Client: How does a binder grip a mostly helical surface where small hydrophobic side chains lie among long, flexible, charged ones? That is the problem at this site on large ribosomal subunit protein uL10.

The target is: MALNFEAKKAVVEQVNAVAIGAVSVGAAEYRGLNVEQMTNLRSAAIEADVSLRVVKNTLAKRALAETGCECILPVLSGPVILGFSQEDPGAVARVFRDFIKENKDLVVKGLGVSGEFVDADQLKRIASLPTKDQAISMLMALMLAPTEKLVRTLNEVPTKLTRVVAAVRDQKQ

My starting nanobody is: QLQLVESGGGLVQAGGSMRLSCAASRNVDDYVMGWHRQAPGKQRELVAKIDDYIIEYADSVKGRFTISRDNTKNTVYLQMNSLKVEDTAVYYCAAYDFDYLERYWGQGTQVTVSS

Computed backbone of the complex, before any changes:
Amino acid sequence: MALNFEAKKAVVEQVNAVAIGAVSVGAAEYRGLNVEQMTNLRSAAIEADVSLRVVKNTLAKRALAETGCECILPVLSGPVILGFSQEDPGAVARVFRDFIKENKDLVVKGLGVSGEFVDADQLKRIASLPTKDQAISMLMALMLAPTEKLVRTLNEVPTKLTRVVAAVRDQKQ
Amino acid sequence: QLQLVESGGGLVQAGGSMRLSCAASRNVDDYVMGWHRQAPGKQRELVAKIDDYIIEYADSVKGRFTISRDNTKNTVYLQMNSLKVEDTAVYYCAAYDFDYLERYWGQGTQVTVSS
Repeated sequence: MALNFEAKKAVVEQVNAVAIGAVSVGAAEYRGLNVEQMTNLRSAAIEADVSLRVVKNTLAKRALAETGCECILPVLSGPVILGFSQEDPGAVARVFRDFIKENKDLVVKGLGVSGEFVDADQLKRIASLPTKDQAISMLMALMLAPTEKLVRTLNEVPTKLTRVVAAVRDQKQ
Repeated sequence: QLQLVESGGGLVQAGGSMRLSCAASRNVDDYVMGWHRQAPGKQRELVAKIDDYIIEYADSVKGRFTISRDNTKNTVYLQMNSLKVEDTAVYYCAAYDFDYLERYWGQGTQVTVSS
């Protein structure tokens, strides 16, 4: 049964509200999943504080336009599920990566992290990003090291942690 | 392609009101229309957006600003009430095209709020 206009408007408003606050977003095809698999995915998302939404692409485009999640729009084709994380840039990727280990039918279409599009082939790298607390701990440990070692260590950190690394450099300069 | 022309900016006393207009060169029914602003030394930020399904405002302007549109005139408006000095910025009209995933910008109009 197709949604009427008021129901479509409510969906757009709800998705927009989640997208405005999100630091990361992920899109995946879920067509091959049965009811039990979908329940397991939703349970894993709840544990990771990831909001999952099945949204028609036309409504998603309106909801995500002019938000930090807009970068994901080019990969929305076919039936997709969207995941949003408010504080942990790697949470959506971890939920999808861990689920795929048991359920090969989930196909990630792409990710958005802090407004930047990330291709689906980078899923494992984004899933390995430290949490906010872990990034703070890494930063504090680096502040105790000599400057020469700090530069070498920063070259070994994944490039998508640039905001935290840049803050350390700005403070020492 | 699509051209956007802002008007209505200028100098206004704190607590005052001002209305900005954005005239589009063609029909904008299939766009997400919005107003952005850029204060000196700051990044451009979304102020308000509008389409058939949603109207959304930045938290800093909720209750004071109203976005609206008149599709017969291809025009989007931003009514700004209870203006504050921190609202001083260049205001830009924007249109987001769903089909080509492109954003179009106007030239900007200066709004200056004096105390």

Consultant: It has to cover the nonpolar surface while leaving each charge either water or a partner. All structures and binding changes here are computed predictions, not laboratory measurements. Numbering runs sequentially along each chain, without an antibody scheme, and each variant is built on and compared with the best design so far, the incumbent.

Client: Binder L101, in CDR3, rests against target L73 and P74. Would the nanobody bind better or worse after L101->Y?

Consultant: Better, by prediction. The tyrosine keeps both neighbours and also reaches target K61, probably because its longer ring can cover part of the lysine's hydrocarbon stem. This variant becomes the incumbent.

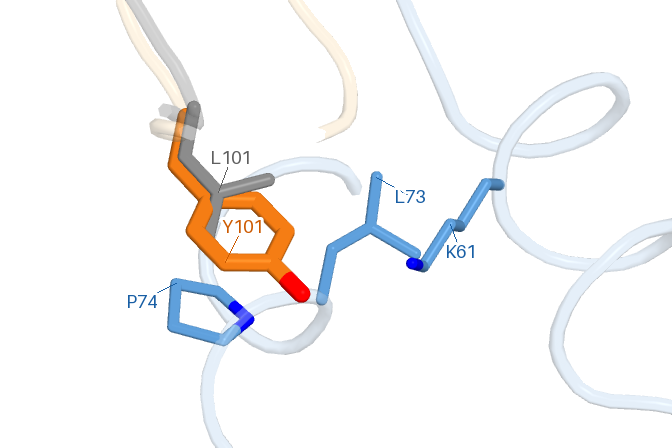
L101->Y, with the old side chain in gray, the new one in orange, and target K61, L73 and P74 in blue. In every panel, a dashed line is a polar contact in that particular model; the text goes by what most predictions agree on, which may be fewer bonds.

Client: Binder D29 in CDR1 grazes target R62, while I55 in CDR2 has no lasting contact. How would you characterise D29->E/I55->A?

Consultant: Favourable: predicted binding improves, and both swaps carry forward. Neither gains a contact itself. Elsewhere, binder D52 takes over from D51 in the salt bridge to target R62, binder K49 gains a hydrogen bond to that arginine's backbone, and binder Y53 reaches target L59. CDR2 may settle differently, but neither swap can be credited alone.

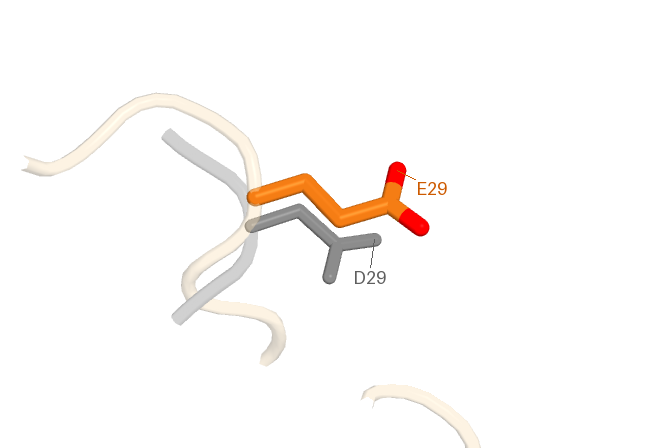
D29->E, with no target residue near enough to be drawn.

Client: Binder Y53, in CDR2, nestles among target F5, K8, K9, V12, L59 and R62. Is Y53->G harmful or helpful?

Consultant: Very harmful in the model, which finds no reliable binding arrangement. Glycine removes a ring that spans two helical segments and also loosens the backbone; either could contribute.

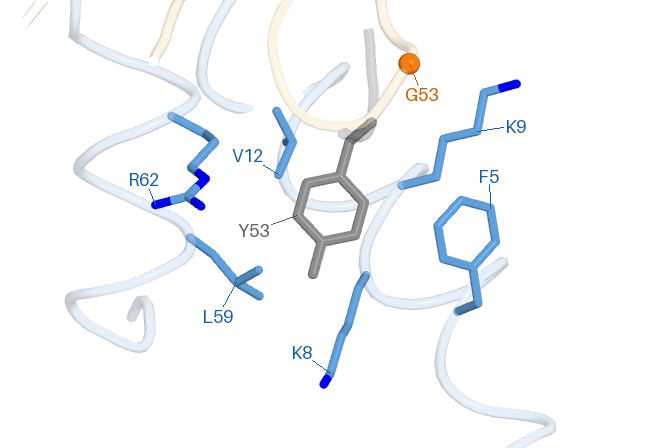
Y53->G laid onto the incumbent's pose, amid target F5, K8, K9, V12, L59 and R62.

Client: Y53->V/E56->H changes that same ring along with binder E56, a CDR2 residue brushing target N16 and I20. Does it disrupt association?

Consultant: Yes, severe disruption is predicted, and the binder cannot be placed with confidence. Valine is hydrophobic but probably too short to stand in for tyrosine, although the histidine may share the blame.

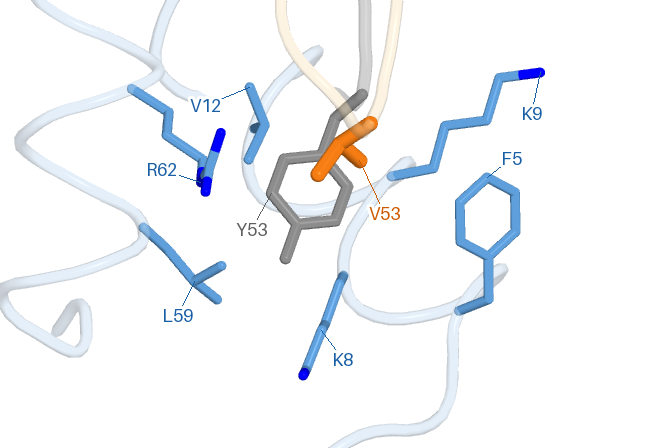
Y53->V beside target F5, K8, K9, V12, L59 and R62.

Client: What about E29->Y/Y53->T? Binder E29 only skims target R62, while Y53 occupies the patch around target V12 and L59. Better or worse?

Consultant: Much worse, the prediction suggests, with no dependable pose. Threonine retains a hydroxyl but lacks the ring's broad surface, a likely cause, though the paired swaps cannot be separated.

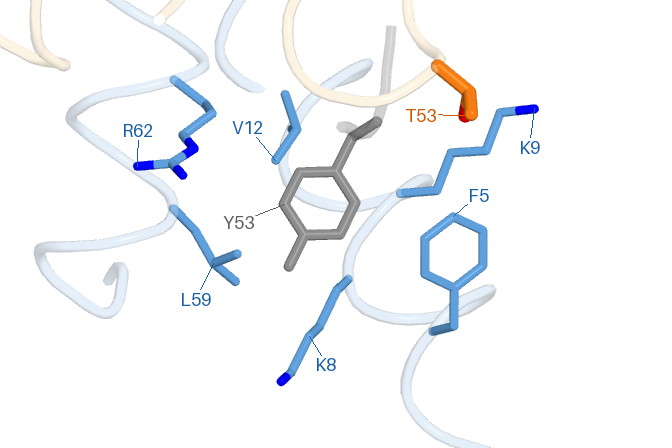
Y53->T superimposed on the incumbent's pose, with target F5, K8, K9, V12, L59 and R62.

Client: Binder F98, in CDR3, lies against target K61, R62 and A65. What is the effect of F98->Y?

Consultant: Unfavourable: modelled binding suffers. The tyrosine still touches target K61 and R62 and hydrogen-bonds to the latter, but loses A65. Binder D99 also gains a salt bridge to target K61. These gains do not explain the decline; perhaps accommodating the hydroxyl costs more than they repay.

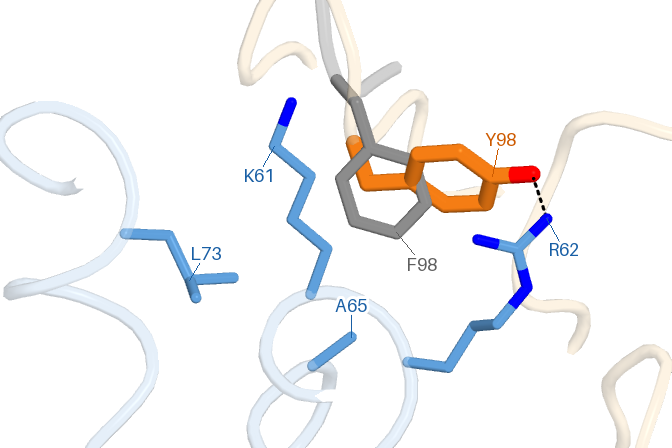
F98->Y near target K61, R62, A65 and L73.

Client: Binder K49, in CDR2, hydrogen-bonds to the backbone of target R62, A63 and A65 and leans on E66. Does K49->T help or harm the complex?

Consultant: It is predicted to do great harm, leaving no trustworthy pose. Lysine's ammonium group suits the carbonyl oxygens exposed where a helix ends, and threonine presumably lacks both the reach and the charge to cap them.

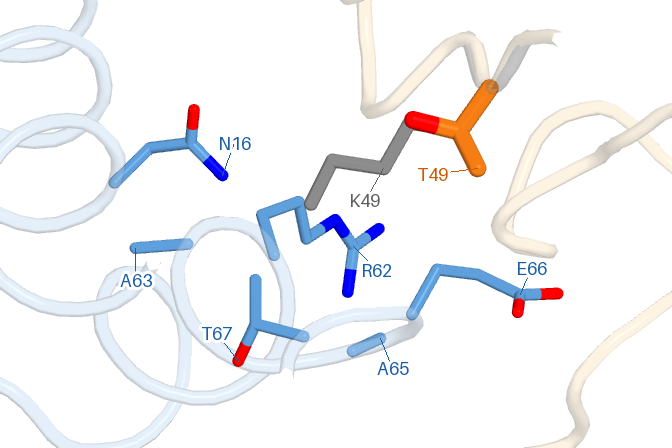
K49->T laid onto the incumbent's pose, near target R62, A63, A65 and E66.

Client: Returning to binder F98 and its target neighbours K61, R62 and A65, does F98->W disrupt association?

Consultant: Yes, badly, according to the model. No convincing complex emerges, so I can only infer that the larger indole is too bulky for this spot.

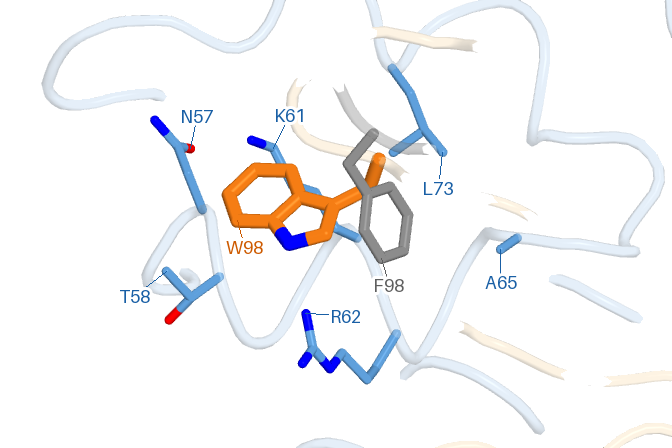
F98->W overlaid on the incumbent's pose, among target N57, T58, K61, R62, A65 and L73.

Client: Binder D30, in CDR1, makes only glancing contact with target R62. Would binding be better or worse after D30->E?

Consultant: Neither; it is expected to be similar. The longer side chain forms a salt bridge with target R62, but that arginine already pairs with binder D52, so another partner may add little. The incumbent keeps D30.

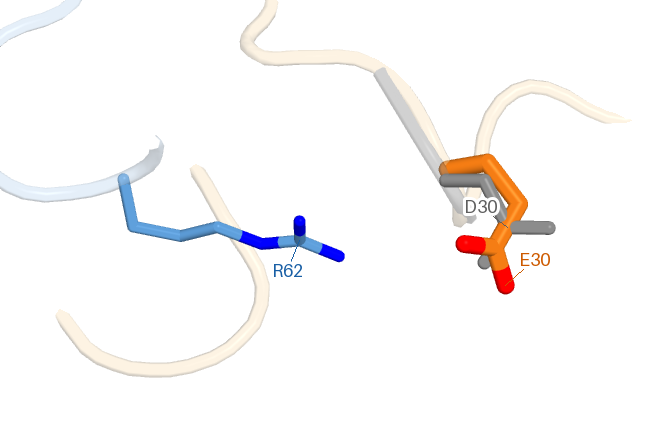
D30->E next to target R62.

Client: In the incumbent, binder E56 lightly touches target N16 and I20, and binder Y101 sits on target L73 and P74. How would you describe E56->L/Y101->L?

Consultant: Strongly unfavourable for predicted binding, with the binder's placement left uncertain. It undoes the earlier gain from tyrosine, which plausibly explains part of the loss, but the share due to leucine at binder position 56 is unknown.

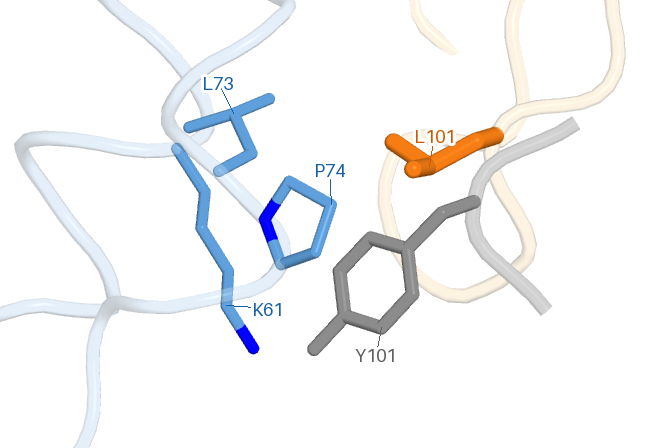
Y101->L beside target K61, L73 and P74.

Client: F98->L also replaces the binder ring that meets target K61, R62 and A65. Harmful or helpful?

Consultant: Helpful, by prediction, and this becomes the incumbent. Binder L98 fits against target K61 and R62 and makes a backbone hydrogen bond to K61, while binder Y101 regains its contact with that lysine. Since both larger aromatics fare worse than phenylalanine, a smaller nonpolar side chain may let CDR3 seat more closely.

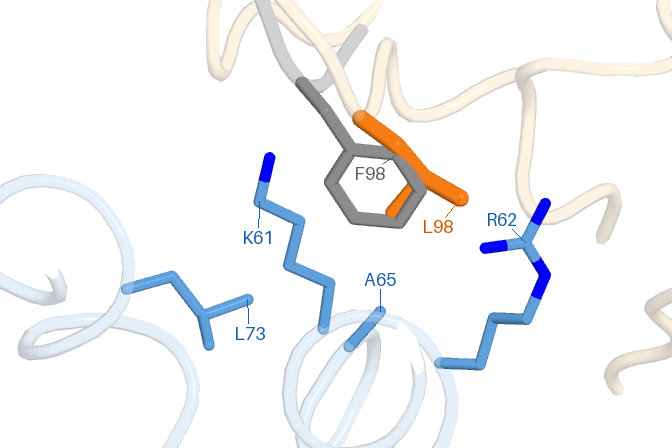
F98->L with target K61, R62, A65 and L73.

Client: Binder Y96, in CDR3, covers target A65, E70 and L73. Does Y96->T disrupt association?

Consultant: Yes, modelled association weakens. Threonine merely grazes target A65 and E66, and although binder R103 now presses against E66, that does not compensate. The ring's reach toward target E70 and L73 seems to matter.

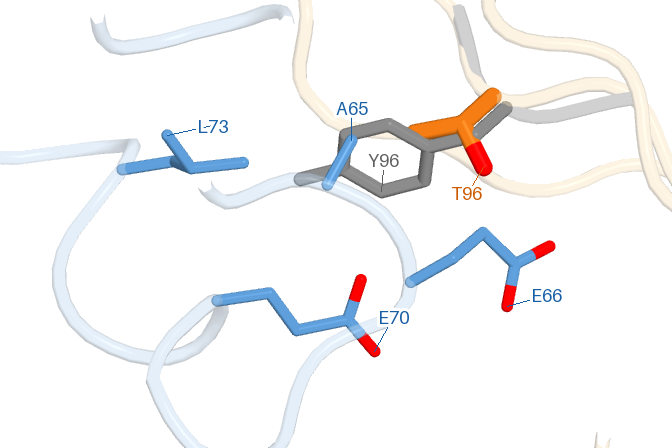
Y96->T near target A65, E66, E70 and L73.

Client: Binder E56 now rests on target I20. Is binding better or worse with E56->S?

Consultant: Neither, as computed. Serine trades that contact for a hydrogen bond to target N16, possibly an even exchange, which suggests the negative charge is dispensable here. The incumbent stays.

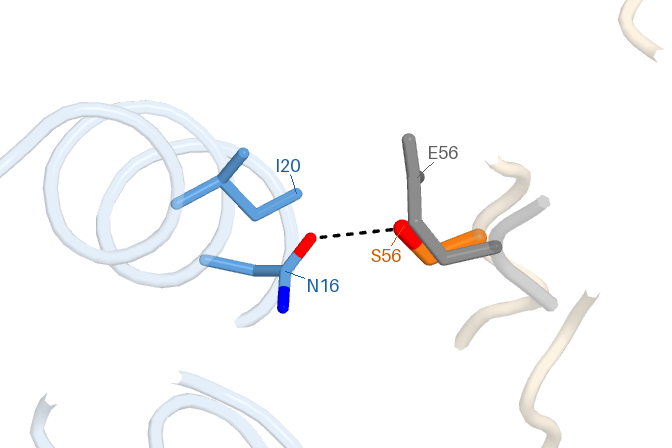
E56->S beside target N16 and I20.

Client: With L98 in place, binder Y53 still contacts target F5, K8, K9, V12, L59 and R62. What effect does Y53->G have in this setting?

Consultant: Again very unfavourable: predicted binding falls sharply and no credible pose remains. The improved CDR3 apparently cannot make up for the missing CDR2 ring.

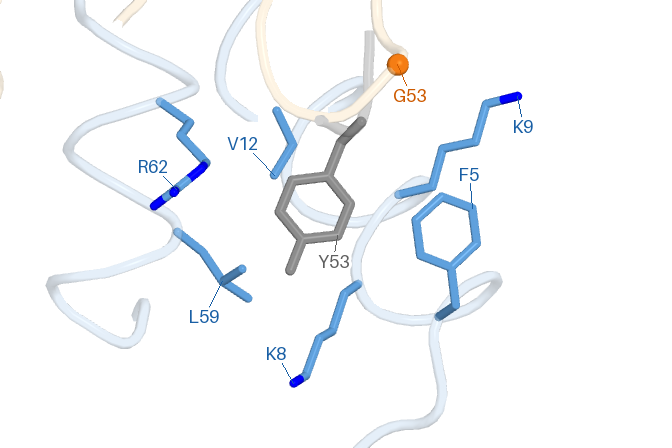
Y53->G laid onto the current incumbent's pose, amid target F5, K8, K9, V12, L59 and R62.

Client: Y53->W/Y96->H changes the binder ring in that patch and the one over target A65, E70 and L73. Is it harmful or helpful?

Consultant: Very harmful in the prediction, with no settled docking. Tryptophan may not fit where tyrosine does, and histidine offers a smaller, more polar ring. Either could be responsible, but simply keeping both positions aromatic appears insufficient.

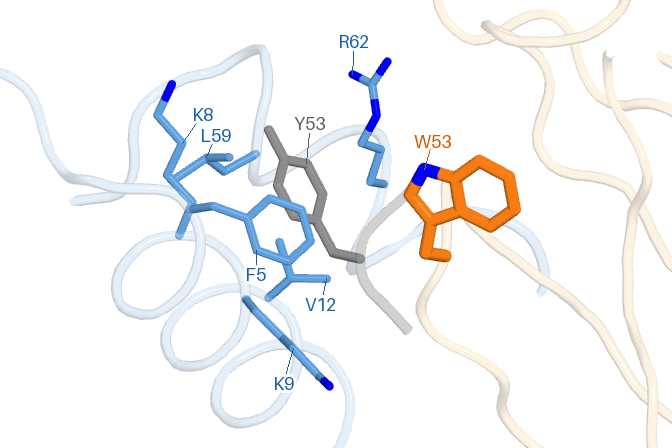
Y53->W superimposed on the incumbent's pose, with target F5, K8, K9, V12, L59 and R62.

Client: Binder Y101 now hydrogen-bonds to target K61 and lies across K61, L73 and P74. Does Y101->A disrupt association?

Consultant: Yes, association is expected to weaken. Alanine touches only target P74. The backbone hydrogen bonds from binder L98 to target K61 and from binder K49 to target R62 also disappear, so the tyrosine may steady the interface beyond its own contacts.

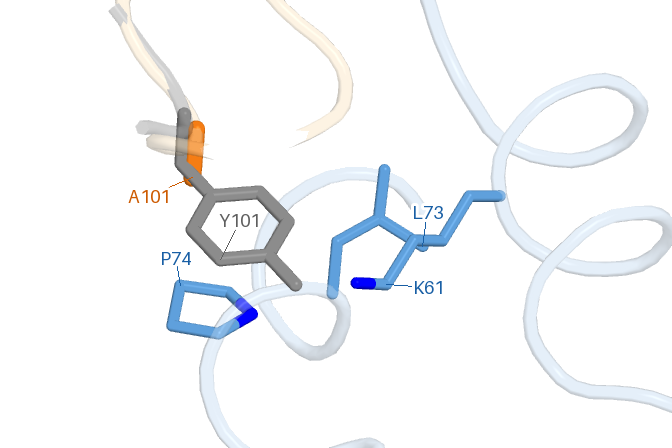
Y101->A near target K61, L73 and P74.

Client: Binder D51, in CDR2, sits against target R62. Would the nanobody bind better or worse after D51->Q?

Consultant: Far worse, the model indicates, and it gives no reliable pose. That modest contact hardly explains so large a loss. The short, negative aspartate may complement the arginine or help shape CDR2.

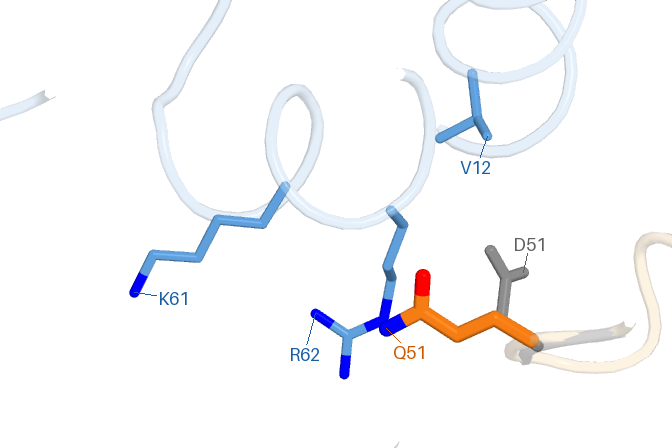
D51->Q laid onto the incumbent's pose, with target V12, K61 and R62.

Client: Which design comes out best overall?

Consultant: The one carrying D29->E/I55->A/F98->L/L101->Y. It is predicted to bind far better than the start, with a confidently modelled interface.

Its sequence is: QLQLVESGGGLVQAGGSMRLSCAASRNVEDYVMGWHRQAPGKQRELVAKIDDYIAEYADSVKGRFTISRDNTKNTVYLQMNSLKVEDTAVYYCAAYDLDYYERYWGQGTQVTVSS

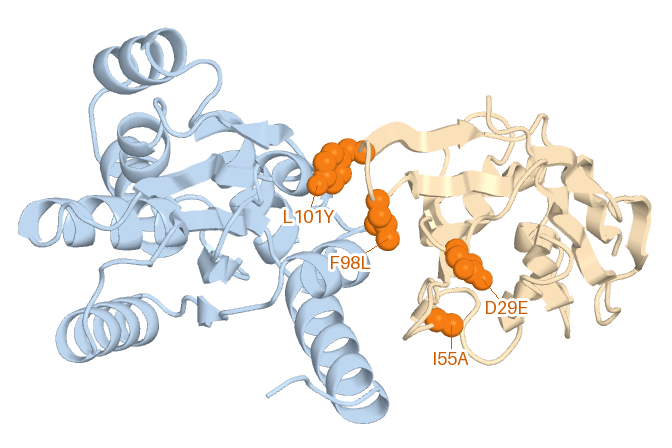
The whole final complex, with the target in pale blue, the binder in pale orange, and side chains that differ from the start as orange spheres.

Client: So what does this target want from a binder?

Consultant: The predictions favour a grip shared by CDR2 and CDR3. In CDR2, that means tyrosine at 53 for the patch around target V12 and L59, lysine at 49 for the backbone at the helix end, and aspartate at 51 beside target R62. In CDR3, they favour tyrosine at 96 over target A65, E70 and L73, a compact leucine at 98 against target K61 and R62, and tyrosine at 101 spanning target K61, L73 and P74.

Other contacts appear in the model, though no swap tests them. Binder D52 pairs with target R62, binder I54 covers target V12, E13 and N16, binder R103 pairs with target E66 and E70, and the binder's framework residues H36 and L46 meet target E66.

The predictions tolerate glutamate at binder position 30 and serine at 56. They argue against shrinking those three tyrosines, replacing K49 with a short neutral residue, putting glutamine at 51, or enlarging the ring at 98. An added hydrogen bond or salt bridge does not by itself promise better predicted binding here; the side chain apparently has to fit as well.